Designing a nanobody against a blue copper domain protein

The target is a blue (type 1) copper domain-containing protein from Alphaproteobacteria.

Target sequence: MFLDRRTVTAMLVGLGFSGRAAWAQGKTVDVSMAQSPKMRFVPETVTVKAGDTVKWTNPHNISHTVTFDPSKAATAANAALPAGVEPFDSGAVEEEGTFSHTFTVKGTYKYVCAYHEAMGMVGTVIVT

Starting nanobody, numbered sequentially along the chain: QVQLVESGGGLVQPGGSLRLSCVDSRSIYGIVMMNWYRQAPGKERELVAALLSRGSTNYADSVKGRFTISRDNAKNTVYLQMRDLKPEDTAVYYCNLLPREYYPGVPWGQGTQVTVSS

Predicted structure:
């Protein structure tokens, strides 16, 4: 009696998809949008592993953006992306609003608040 | 593309008052925040006051109780009423209007100088 090519299929679901256990989501790293003493991302630089999520939170009533798009930055180098990464942007993140992004491509991602770049509101995500 | 014109600055004694105006010639549709910033010599530009589209306000701690931001939608004008002015309020004052839809490089006007000296 062949055992179990279908039982082996169930075993393969256990073994062959051991990547499903490895699909447990990466960790979430928090960044706050501060307004005092100056507008900035806190922390300004975060380092994450590919598969991790960064969650930006705006606890204040000043609107901000999380802009990973060189074409929307006053200085394109402030929103520079790794080669092959498509630009993305949160739009307005209002009071108590959040924006999350899961980073899968390794490299250094720079971003700005499109509203407050001129006041130095810039950030970096390093994906390892 | 956007023309912001700040006005109403000048030389004033400590304890005096000024009202700054900011006029924008474009449509104000889609504006989520109207702001006043200032920059003193050798310092970074800082937020002074904000008026959000729902009418709530935000003020820097250094100006709370002395400054009031407001708007007149019929005139596309944003005001900063400054009272009890102090020497540390000396700066160039800038307004800007921040859209919900992003534009490359939110433009700044020329600003208006406020000088508070005895």
């Amino acid at each position: 009696m062949f055992l179990d090519r279908r039982t082996v299929t169930a075993m393969l679901v256990g073994l062959g998809f051991s990547g499903r256990a490895a699909w447990a989501q990466g960790k979430t790293v928090d960044v706050s949008m501060a307004q005092s003493p100056k507008m900035r991302f806190v922390p300004e630089t975060v380092t994450v592993k590919a598969g991790d999520t960064v969650k930006w939170t705006n606890p204040h009533n000043i609107s901000h953006t999380v802009t990973f798009d060189p074409s929307k930055a006053a200085t394109a180098a402030n929103a520079a992306l790794p080669a092959g990464v498509e630009p993305f942007d949160s739009g307005a993140v209002e009071e108590e609003g959040t924006f999350s992004h899961t980073f899968t491509v390794k490299g250094t991602y720079k971003y700005v608040c499109a509203y407050h770049e001129a006041m130095g509101m810039v950030g970096t995500v390093i994906v390892t | 593309q956007v023309q912001l014109v700040e006005s109403g600055g000048g030389l004033v004694q400590p304890g005096g008052s000024l009202r700054l105006s900011c006029v924008d010639s474009r449509s104000i549709y889609g504006i989520v925040m109207m702001n006043w910033y200032r920059q003193a010599p050798g310092k970074e530009r800082e937020l002074v006051a904000a008026l959000l589209s729902r009418g709530s306000t935000n003020y820097a701690d250094s100006v709370k109780g002395r400054f009031t931001i407001s708007r007149d939608n019929a005139k596309n004008t944003v005001y900063l009423q400054m009272r009890d002015l102090k020497p540390e309020d000396t700066a160039v004052y800038y307004c800007n209007l921040l859209p919900r839809e992003y534009y490359p490089g939110v433009p700044w006007g020329q600003g208006t100088q406020v000088t508070v000296s005895s």

Every structure and binding effect described here is predicted by computation rather than measured.

1. Problem: How does the replacement Y103G, in the binder's CDR3, compare with the starting sequence? Solution: It scores above it and becomes the parent sequence, on which later variants build. Tyrosine and glycine alike only graze target K72, but the neighboring binder residue Y102 gains packing against target T65 and D89 and a hydrogen bond to D89. Removing a bulky ring may let the loop seat Y102 better.

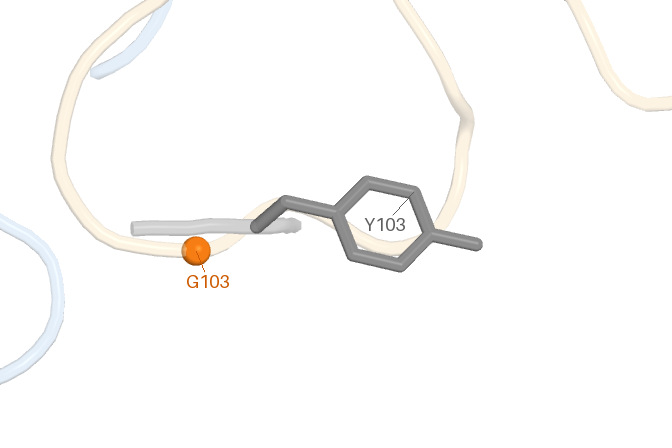
Y103G, with no target residue near enough to draw; in close-ups, old side chains are gray, new ones orange and target residues blue. In every panel, a dashed line is a polar contact in that particular model; only those that persist from model to model count as bonds in the text.

2. Problem: What happens with T57S/G105R, in CDR2 and CDR3? Solution: The variant scores far below the parent sequence and has no reliable predicted placement. In the parent, T57 hydrogen-bonds through its backbone to target N61, and G105 brushes target K72, A73 and A74. Arginine could crowd this patch or repel the lysine, but its effect cannot be separated from the serine's.

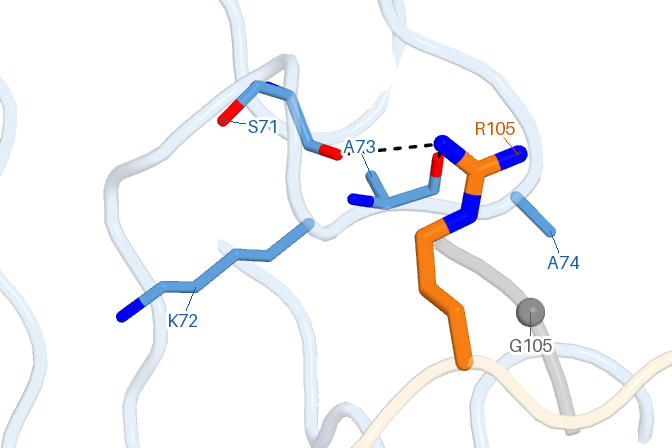
G105R beside target S71, K72, A73 and A74.

3. Problem: And with the opposite charge, T57S/G105E? Solution: This also scores far below the parent sequence, with its position on the target uncertain. Since neither charge works near target K72, binder position 105 may need glycine's small size or flexibility. The shared T57S could equally explain both results.

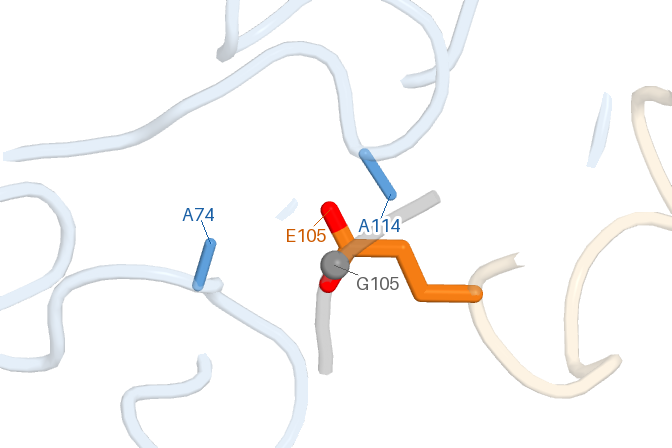
G105E laid onto the parent's pose, near target A74 and A114.

4. Problem: How does N58W/Y102R fare? Solution: It scores far below the parent sequence, and no dependable complex emerges. The binder's N58 normally hydrogen-bonds to target N61 and packs against N61 and I62. Its Y102 lies against target T65, K72, D89, A114 and Y115. Arginine could in principle pair with D89, but is probably a poor substitute for the ring, and tryptophan may be too large at 58.

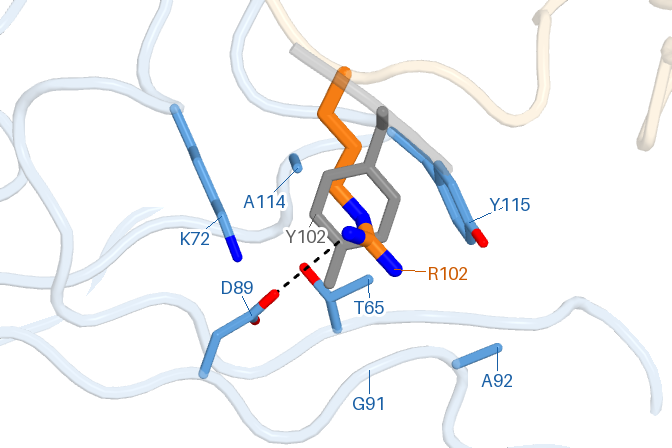
Y102R among target T65, K72, D89, G91, A92, A114 and Y115.

5. Problem: What does A50F/S56D/Y102L do? Solution: The variant scores far below the parent sequence, leaving its binding geometry unresolved. In CDR2, A50 and S56 had only light contact with target I62 and N61, respectively. The replacements add bulk and charge there, while leucine at 102 lacks the hydroxyl that bonds to target D89. Any of the three could contribute.

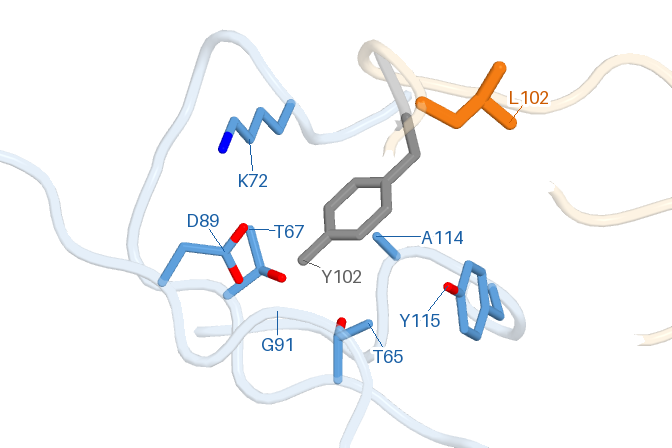
Y102L laid onto the parent's pose, near target T65, D89, A114 and Y115.

6. Problem: Where does N58T/Y102N/P104Y land? Solution: It scores far below the parent sequence and cannot be placed with confidence. Threonine shortens the binder's reach toward target N61, asparagine gives up the broad ring at 102, and tyrosine displaces a proline that rests on target K72. With three contacts altered, no single cause stands out.

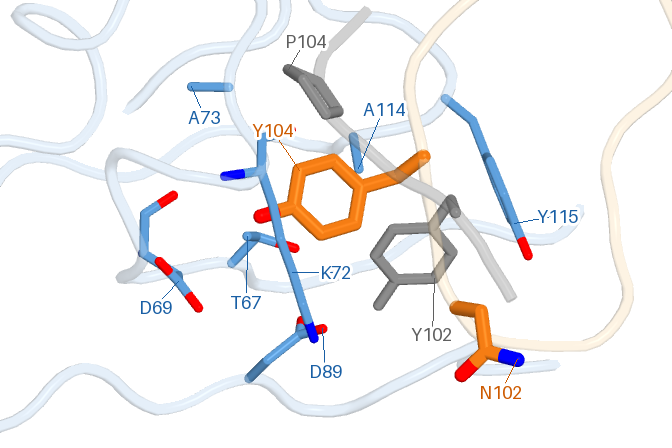
Y102N/P104Y laid onto the parent's pose, near target K72, D89, A114 and Y115.

7. Problem: What follows from L98P/P104G, both in CDR3? Solution: The pair scores far below the parent sequence, without a trustworthy pose. In the parent, L98 leans on target Y115 and P104 on target K72. Adding one proline and removing another changes where the backbone is stiff, which may reshape the loop that carries Y102.

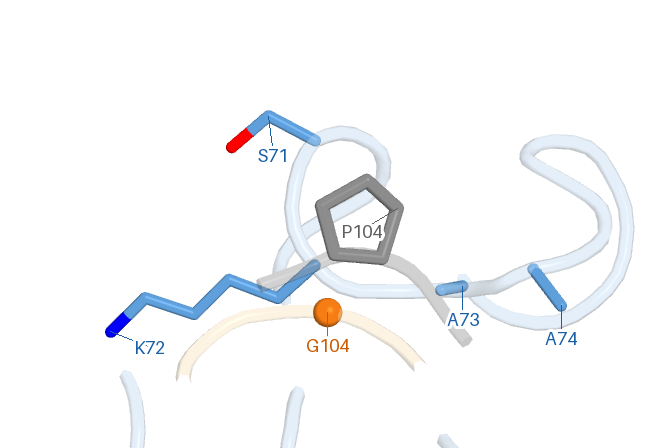
P104G laid onto the parent's pose, beside target S71, K72, A73 and A74.

8. Problem: How does M33E/S53V, in CDR1 and CDR2, compare? Solution: It scores above the parent sequence and takes its place. The binder's M33 packed against target I62 and S63. Glutamate keeps the I62 contact and hydrogen-bonds to both the side chain and backbone of S63, a plausible better match for this polar spot. Neither residue at 53 has a lasting target contact, but nearby R54 gains a salt bridge to target E94, and S56 a hydrogen bond to target N61. Either replacement could contribute.

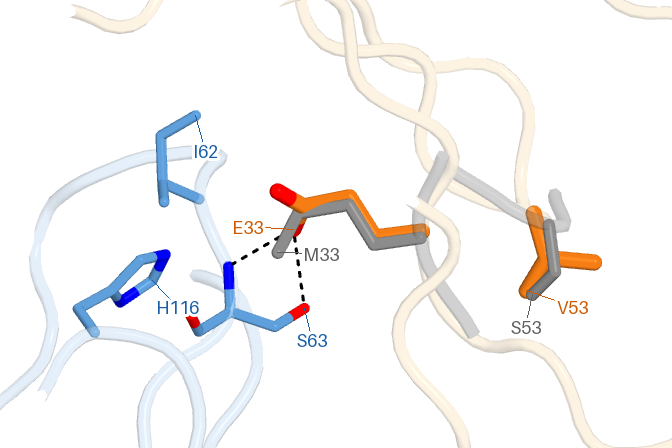
M33E/S53V, with target I62, S63 and H116.

9. Problem: What does N58K do alone? Solution: It scores far below the parent sequence. Lysine still packs against target N61 and I62 but loses asparagine's hydrogen bonds to target Q35 and N61. The binder's S56 and T57 also lose their bonds to N61, and V32 leaves target Y115. The short amide, both a donor and an acceptor, appears to organize this stretch of CDR2.

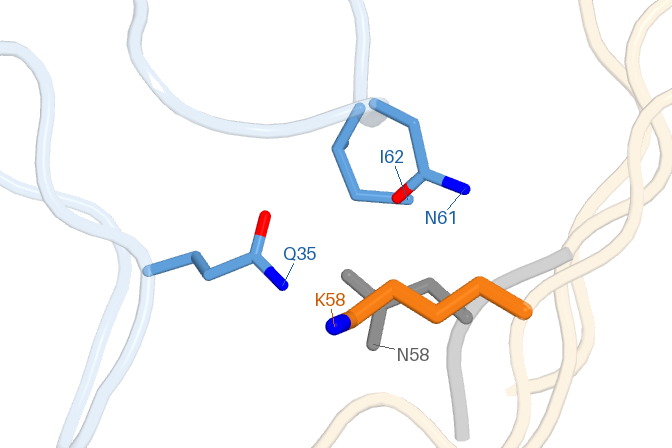
N58K beside target Q35, N61 and I62.

10. Problem: What is the result of L52T/T57R/G105A? Solution: The variant scores far below the parent sequence, and its orientation is uncertain. The binder's L52 and T57 both engaged target N61, by packing and a backbone bond, while G105 skimmed target K72 and A74. Less hydrophobic cover at 52, a long charged chain at 57 or a methyl at 105 could each disturb the fit.

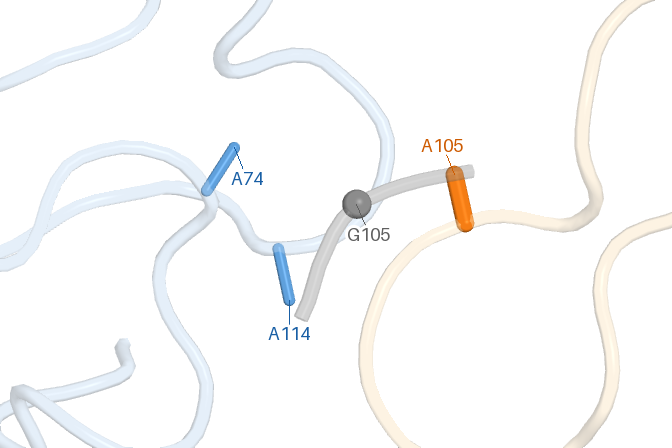
G105A laid onto the parent's pose, near target A74 and A114.

11. Problem: How does T57S/V106G perform? Solution: It scores far below the parent sequence, with no convincing complex. Glycine removes the CDR3 side chain that packed against target Y115. Serine could still make the backbone bond from 57 to target N61, yet all three variants containing it fare badly, so it remains a suspect.

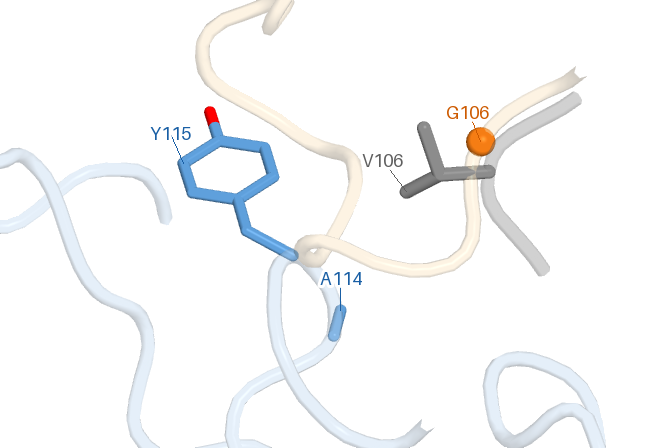
V106G laid onto the parent's pose, beside target A114 and Y115.

12. Problem: What about L98W alone? Solution: This single replacement scores far below the parent sequence and leaves no well-defined pose. Leucine packed against target Y115. Tryptophan is also hydrophobic but much larger and stiffer, suggesting that this site needs a close fit in shape.

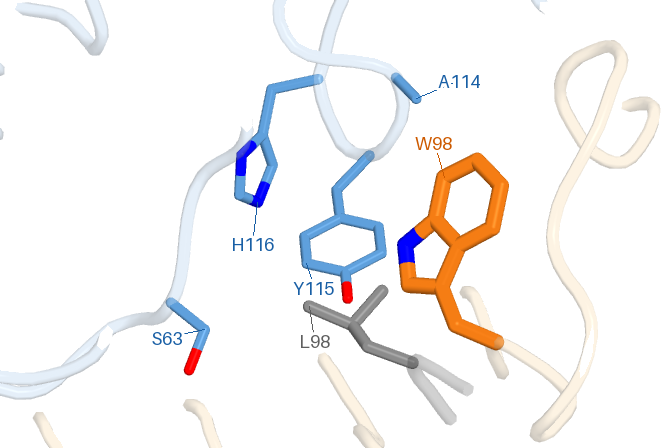
L98W near target S63, A114, Y115 and H116.

13. Problem: What comes of R54K/N58T/P104G? Solution: It scores far below the parent sequence. Lysine at 54 keeps the charge but loses the salt bridge to target E94. Threonine at 58 retains packing without the hydrogen bonds to target Q35 and N61. The binder's S56 also loses its bond to N61, and V32 its contact with target Y115. Glycine at 104 trades packing on target K72 for a backbone-to-backbone hydrogen bond, apparently too little compensation.

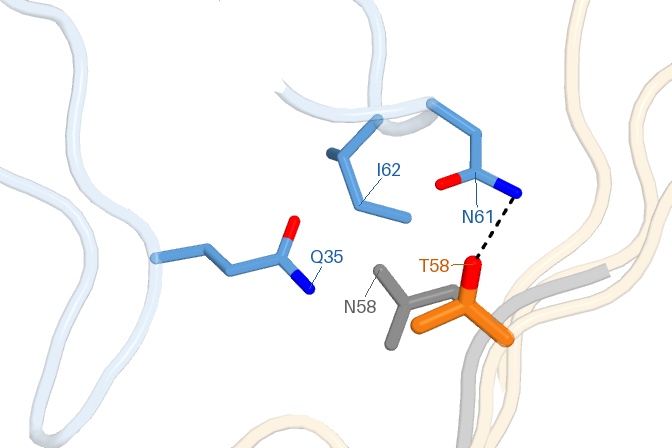
N58T beside target Q35, N61 and I62.

14. Problem: How does N58W/R100M/P104Q rank? Solution: The variant scores far below the parent sequence, and the prediction cannot settle on a placement. Methionine cannot make R100's salt bridge to target E94. The binder also gives up the N58 amide facing target Q35 and N61, and the proline against target K72. Each loss is a plausible cause.

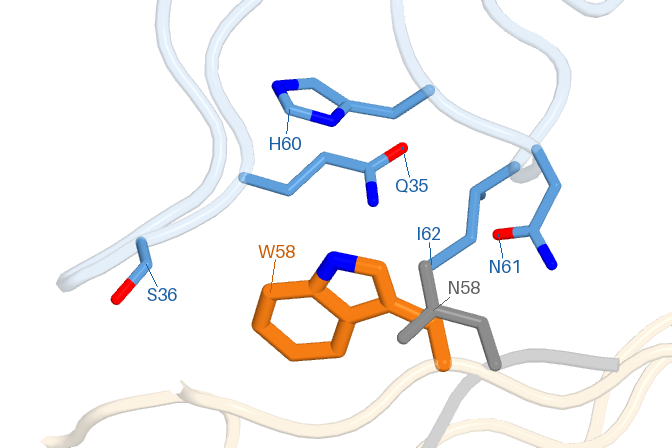
N58W near target Q35, S36, H60, N61 and I62.

15. Problem: What does N58M/P104N bring? Solution: It scores far below the parent sequence, with no dependable pose. Methionine cannot reproduce the amide's bonds to target Q35 and N61, consistent with the other results at 58. Asparagine at 104 may also loosen the loop beside target K72, though that position is never changed alone.

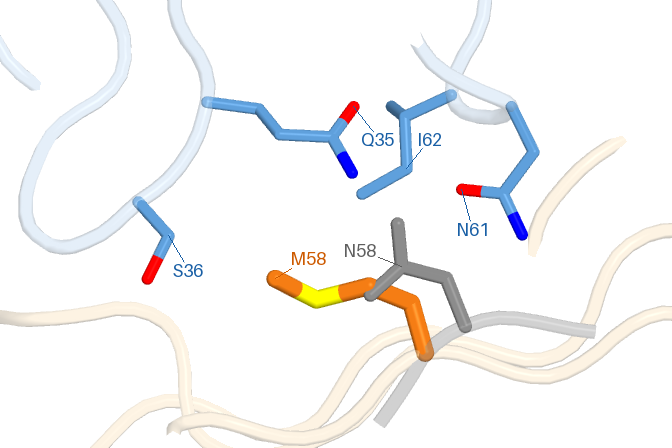
N58M near target Q35, S36, N61 and I62.

16. Problem: Where does Y29R/G30N/V53S stand? Solution: It scores above the parent sequence and is carried forward. The binder's CDR1 positions 29 and 30 have no persistent target contact before or after, and the restored serine at 53 only grazes target E94. The contacts do not explain the gain.

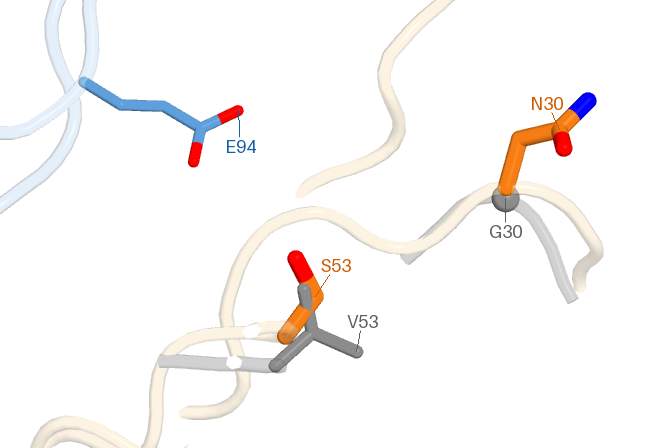
V53S and G30N, with target E94.

17. Problem: What does Y102S do alone? Solution: It scores far below the parent sequence. Serine keeps a hydrogen bond to target D89 but loses the bond to the backbone of target G91 and the packing against T65, K72, D89, G91, A114 and Y115. The binder's V32 and V106 also lose contact with target Y115, although R100 gains a backbone bond to target A92. A hydroxyl alone seems insufficient without the ring.

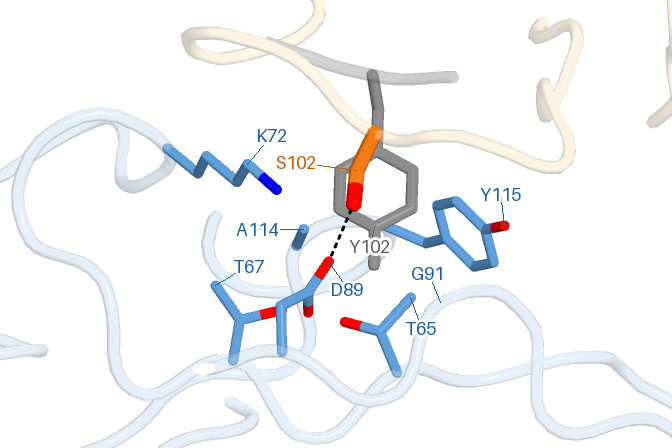
Y102S among target T65, T67, K72, D89, G91, A114 and Y115.

18. Problem: How does S56D fare alone? Solution: It scores below the parent sequence. The binder's serine hydrogen-bonded to target N61. Aspartate loses that bond and puts a negative charge near target E95, so repulsion probably adds to the cost.

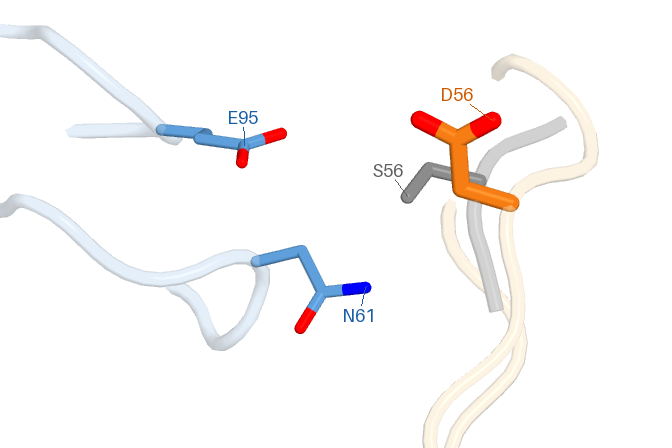
S56D with target N61 and E95.

The best design is variant 16, which carries Y29R/G30N/M33E/Y103G. It scores far above the starting sequence, and its interface is predicted with confidence.

Final sequence: QVQLVESGGGLVQPGGSLRLSCVDSRSIRNIVEMNWYRQAPGKERELVAALLSRGSTNYADSVKGRFTISRDNAKNTVYLQMRDLKPEDTAVYYCNLLPREYGPGVPWGQGTQVTVSS

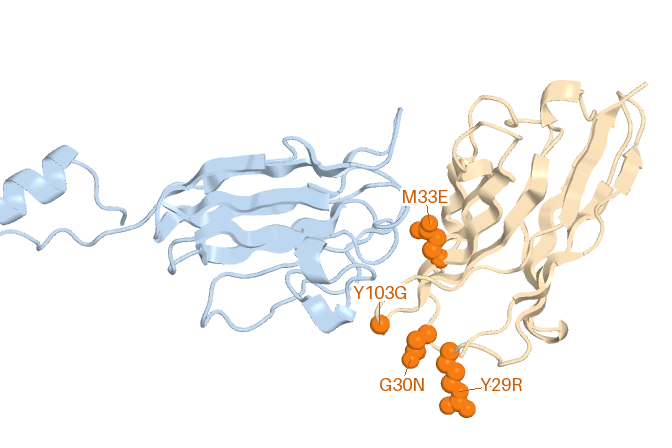
The final complex, with the target pale blue, the binder pale orange and side chains that differ from the start as orange spheres.

For this target, the predictions favor a tyrosine at binder position 102, packed across the T65, K72, A114 and Y115 patch and hydrogen-bonded to target D89 and G91, with glycine beside it at 103. Modest hydrophobic side chains at binder positions 32, 98 and 106 surround target Y115. On the polar side, the binder's N58 bonds to target Q35 and N61, supported by S56 and the T57 backbone. The favored design also has E33 facing target S63, and R54 and R100 pairing with target E94, while framework Y37 and L47 cover target M119, M39 and I62.

The predictions argue most directly against serine at 102, tryptophan at 98, lysine at 58 and an acid at 56 near target E95. Keeping T57, P104 and G105 also looks prudent, though the evidence there comes only from combined replacements.